Mutational analysis of a minibinder against the pyruvate dehydrogenase complex repressor

Target, the pyruvate dehydrogenase complex repressor from Pseudomonadota: MKKTRIAEQVATQLEEMITQGNLKPDDRLPAERKLAEQLGVSRPSLREAIQMLTSKGMLYSRQGGGTYVKSPVATDPGNPMLTLFRNNPEYRFDVLEIRHALEGNAAFYAALRATNEDKQNIREKFETMISLHGSKDPMEEARADAAFHLSIVEASHNMVLLHVMRGLFELLQNSITHNLDKLYTIPKVFDPLSKQHRTLMEAVLNSDPEAARAAAEQHLVFVEDSIKEIDAEEARKQRSMHRNTILGDYARS

Starting binder, 66 residues: MSPSERHLLGSDDPVAKAFLEVLRTGKKFKRARGEEEQARTLEEFGEAFSRYEQARYNSQLEDLRQ

The site on the target is mostly helical. It includes a largely nonpolar surface (M81, F85, Y91, V95, I98, A101, L102, V164, L168 and L171), the acidic residues D94 and E97, a loop running through P72, V73 and N79, and an N-terminal patch around E15 and T19. All structures and effects on binding described here come from computation, not experiment.

The binder has three helices, and every mutation is in the binder. Each variant is made from and compared with the reference, the best design up to that point. The first reference is the starting binder, which has no reliably predicted position on the target.

(1) F19->K, in helix 2, is predicted to be harmful. Neither this variant nor the reference has a dependable pose, so contacts cannot explain the result. Chemically, the mutation trades an aromatic ring for a charge that is costly to bury.

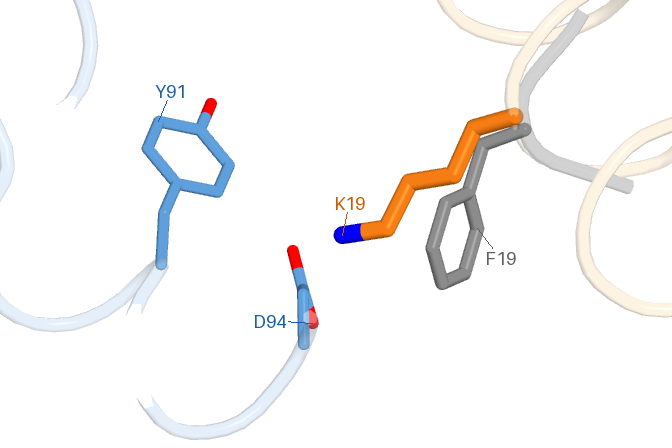
F19->K near target Y91 and D94, with the old binder laid onto the new pose, the old side chain gray, the new one orange and target residues blue. Dashes in these pictures mark polar contacts in a single prediction; only those that persist from model to model count as bonds in the text.

(2) With F49->D, in helix 3, predicted affinity decreases. The binder's placement remains uncertain, so no lost contact can be identified. A short carboxylate may be a poor substitute for a large nonpolar side chain, either at the interface or within the binder's fold.

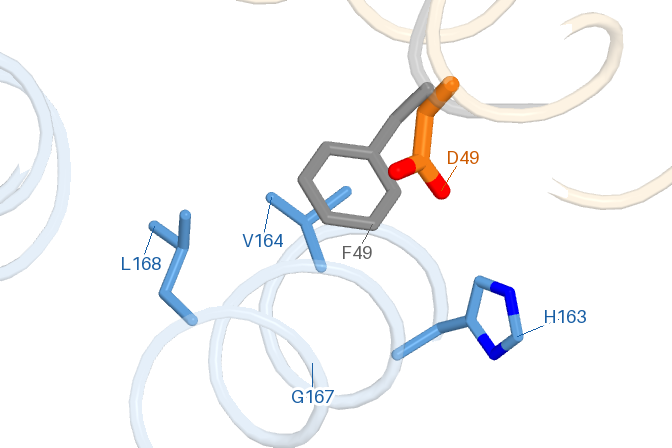
F49->D with target H163, V164, G167 and L168.

(3) Q38->D, also in helix 3, is predicted to be harmless but brings no gain. There is still no well-defined complex to interpret, and the starting binder remains the reference.

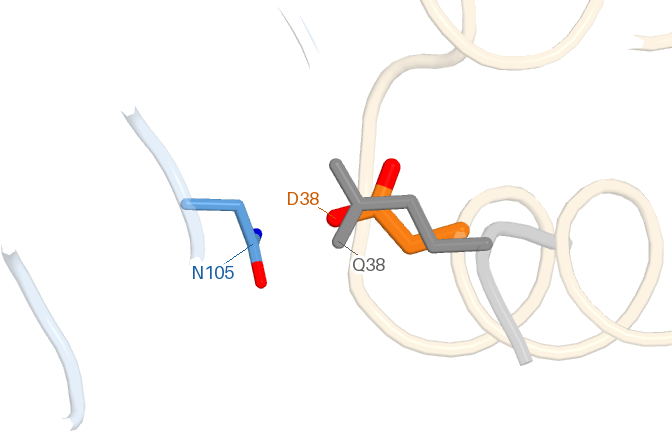
Q38->D with target N105.

(4) D63->R, near the end of helix 3, is predicted to boost binding greatly. The binder now adopts a defined pose, in which R63 forms a salt bridge with target D76, rests against target G78 and hydrogen-bonds to its backbone. Replacing a negative charge with a positive one near D76 plausibly helps this pose form. The variant becomes the reference.

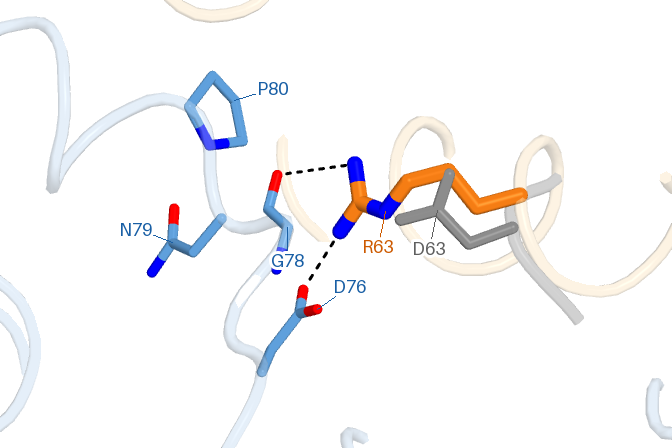
D63->R with target D76, G78, N79 and P80.

(5) K27->Q, in helix 2, is expected to reduce affinity sharply. In the reference, K27 lies against target D94 and forms a salt bridge with it. With glutamine, the binder can no longer be placed reliably, which suggests that a neutral polar group cannot stand in for the charge.

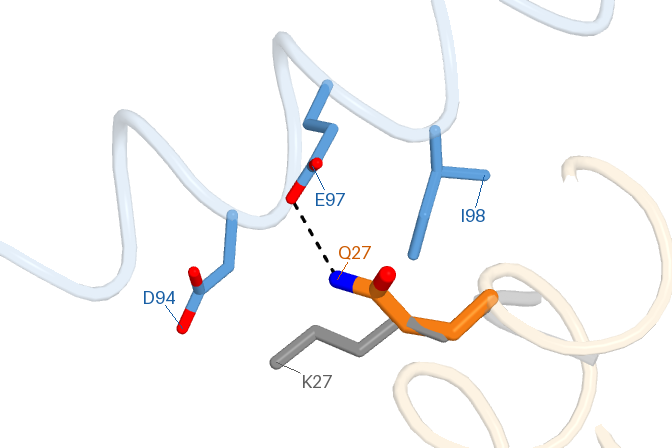
K27->Q with target D94, E97 and I98.

(6) F29->I, in helix 2, is predicted to be highly damaging. The F29 ring covers target A101 and L102, whereas the variant has no settled pose. Isoleucine is also hydrophobic, but its shorter, branched side chain probably cannot fill the same space.

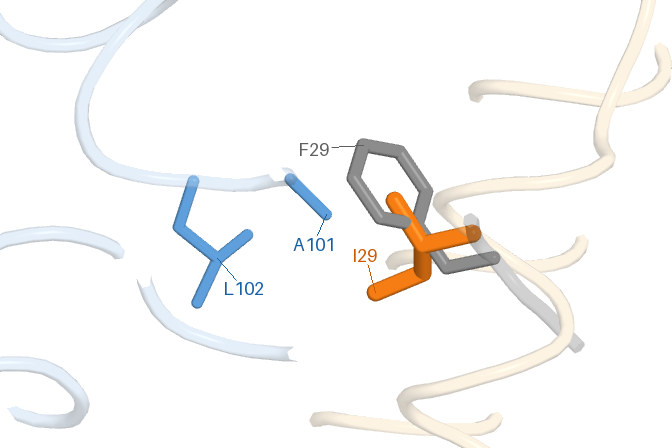
F29->I with target A101 and L102.

(7) For Y52->E/Q60->R, both in helix 3, predicted affinity decreases steeply. In the reference, Y52 leans on target M81, while Q60 touches target P72 and V73 and hydrogen-bonds to D76 and the V73 backbone. The variant loses its defined pose. A charge beside the methionine or a bulkier residue against the loop could be responsible, and the two effects cannot be separated.

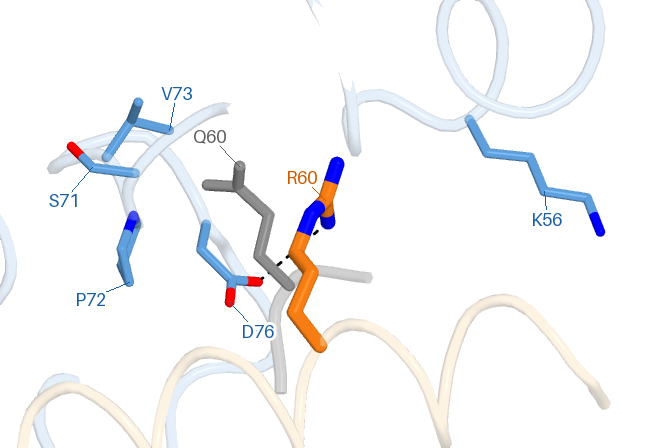
Q60->R with target K56, S71, P72, V73 and D76.

(8) R56->I/N58->R, both in helix 3, is expected to enhance affinity greatly. R56 only grazes target N79, M81 and E170, whereas I56 fits against P72, V73 and N79. R58 keeps the packing and backbone hydrogen bond that N58 makes with target T19. Elsewhere, binder S4 gains contacts with target Y91 and D94, and binder L8 with target M81, while binder V15 and F19 lose some packing. The contacts point to the compact nonpolar isoleucine as the likelier cause, but neither mutation is tested alone. Both pass into the new reference.

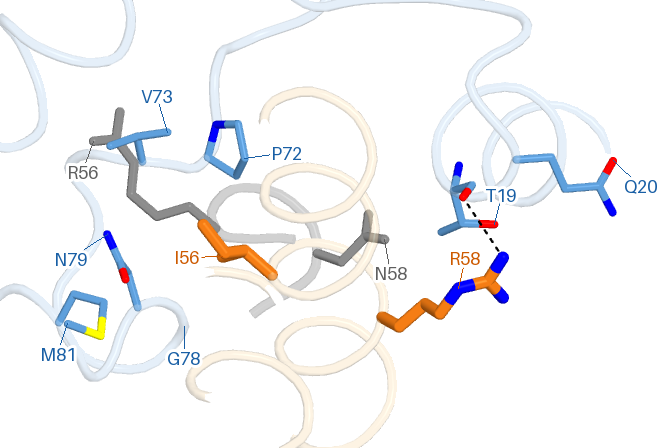
R56->I/N58->R with target T19, Q20, P72, V73, G78, N79 and M81.

(9) F19->I is predicted to diminish binding severely. F19 sits among target M81, F85, V95 and L171, but I19 reaches only P80 and M81. Binder L8 also loses target M81, and binder F49 and I56 lose target V73. The large ring appears to fill a hydrophobic pocket and help seat the whole binder, a reading consistent with the lysine of variant 1.

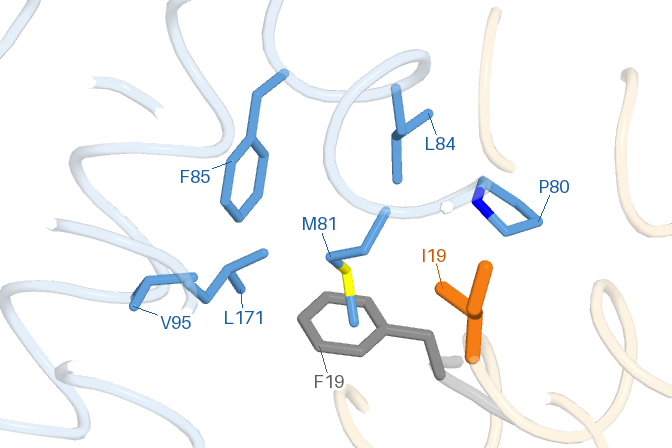
F19->I with target P80, M81, L84, F85, V95 and L171.

(10) R63->D, which restores the starting residue, is predicted to be tolerated, with essentially no change. In this background, either side chain merely brushes target P77 and G78, and the earlier salt bridge to D76 is already absent. Meanwhile, binder K27 shifts its packing from target D94 to E97, where it forms a salt bridge. The benefit of R63 therefore seems to depend on the rest of the interface. The reference retains R63.

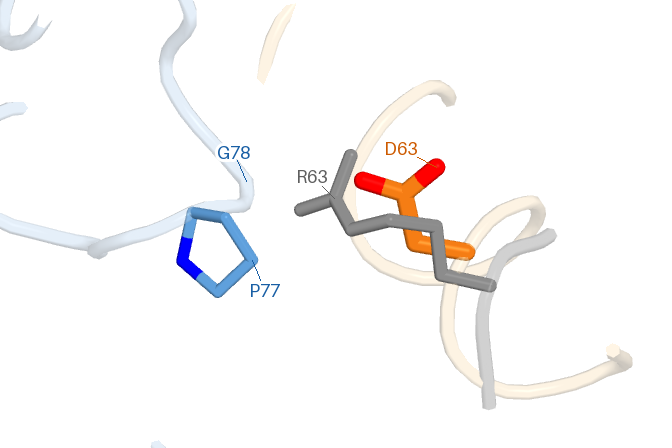
R63->D with target P77 and G78.

(11) F29->W/L61->K, in helices 2 and 3, is predicted to be very harmful. W29 keeps the contacts of F29 with target A101, L102 and N105 and adds L161. L61 lies against target E15 and M58, whereas K61 scarcely reaches E16, and binder Q54 and R58 both let go of target T19. Loosening of this end of helix 3 may explain the loss, although the larger ring at position 29 could also contribute.

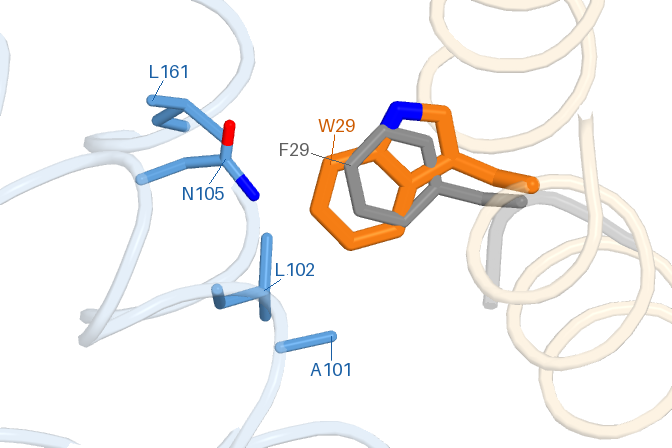
F29->W with target A101, L102, N105 and L161.

(12) S2->D, in the N-terminal loop, is expected to reduce affinity. S2 hydrogen-bonds to target D94, but D2 finds no lasting partner. Binder S4 and L8 also lose contacts, although binder V15 and L23 gain some. Repulsion between the new carboxylate and target D94 may displace helix 1.

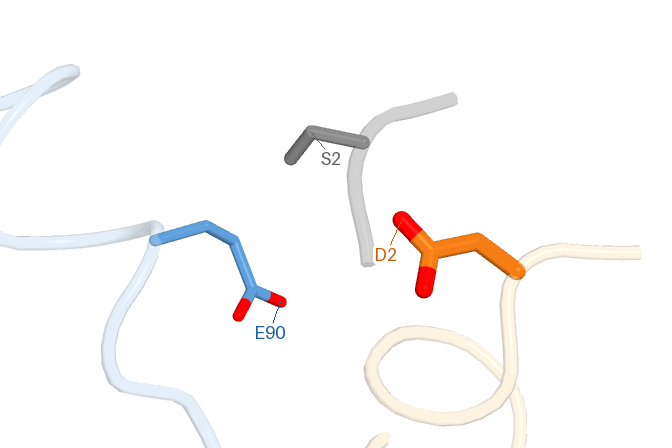
S2->D near target E90, with the old binder laid onto the new pose.

(13) With S4->L, in helix 1, predicted affinity increases. S4 touches target Y91 and hydrogen-bonds to D94, while L4 packs against F85, Y91 and D94. The added nonpolar contact apparently outweighs the loss of that hydrogen bond and of packing between binder K27 and target D94. This variant becomes the reference.

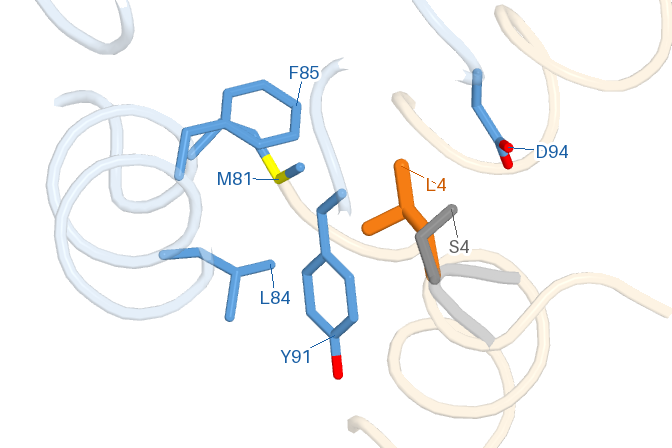
S4->L with target M81, L84, F85, Y91 and D94.

(14) L4->R/E53->L, in helices 1 and 3, is predicted to be severely damaging. In the reference, L4 contacts target F85, Y91 and D94, and E53 lies against target P25, P72 and H163, hydrogen-bonding to the histidine. No reliable pose survives the mutations. Placing a charge at a largely nonpolar contact or removing that hydrogen bond could each be the cause.

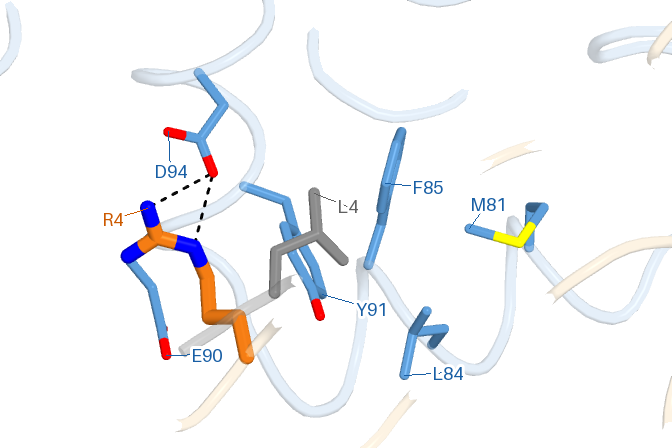
L4->R with target M81, L84, F85, E90, Y91 and D94.

(15) Y57->E, in helix 3, is predicted to diminish binding. Y57 nestles among target I18, M58 and P72 and hydrogen-bonds to the K70 backbone. E57 instead forms a salt bridge with K70, and neighboring contacts rearrange, with binder E53 moving from target P25 and P72 to V73. The ion pair seems not to repay the lost aromatic packing.

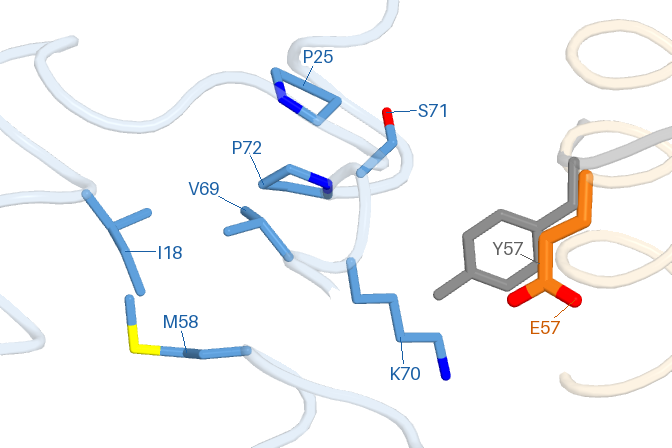
Y57->E with target I18, P25, M58, V69, K70, S71 and P72.

(16) D13->N, in the loop between helices 1 and 2, leaves predicted affinity about the same. Both side chains only skim target P80, so the charge here probably matters little. Binder K27 loses its contact with target I98, and binder R65 its salt bridge with target E15, at no evident cost. The mutation is not carried forward.

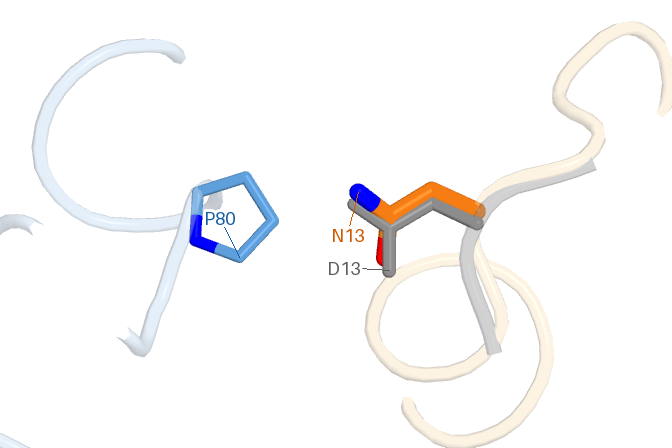
D13->N with target P80.

The best design overall is variant 13, which carries S4->L/R56->I/N58->R/D63->R. It has a confidently modelled interface and far higher predicted affinity than the starting binder.

Final sequence: MSPLERHLLGSDDPVAKAFLEVLRTGKKFKRARGEEEQARTLEEFGEAFSRYEQAIYRSQLERLRQ

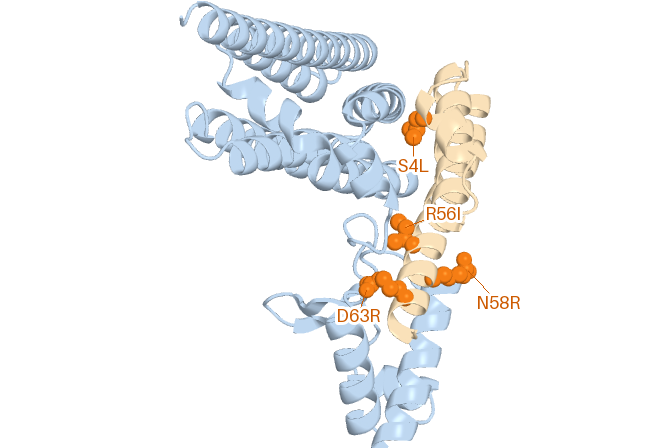
The final complex, with the target pale blue, the binder pale orange and side chains that differ from the start shown as orange spheres.

Against this target, the predictions favor large nonpolar side chains along the hydrophobic surface. Binder F19 sits among target M81, F85, V95 and L171, binder F29 covers target A101 and L102, and binder L4 meets target F85 and Y91. On helix 3, they favor aromatic residues at position 49, facing target V73, V164 and L168, and at position 57, facing target I18, M58 and P72. Binder I56 against the target loop, together with Y52, E53, R58, Q60 and L61, belongs to the favored arrangement, although these positions are tested only in pairs.

Near the acidic target residue D94, the predictions prefer a positive charge at binder position 27 and a small hydrogen-bond donor at position 2. Arginine at position 63 is predicted to be advantageous in the starting background but dispensable once I56 and R58 are present. The changes to avoid are shrinking binder F19 or F29 to isoleucine, neutralizing K27, placing an acid at position 2, and replacing the aromatic residues at 19, 49 or 57 with charged ones, even where a new salt bridge forms.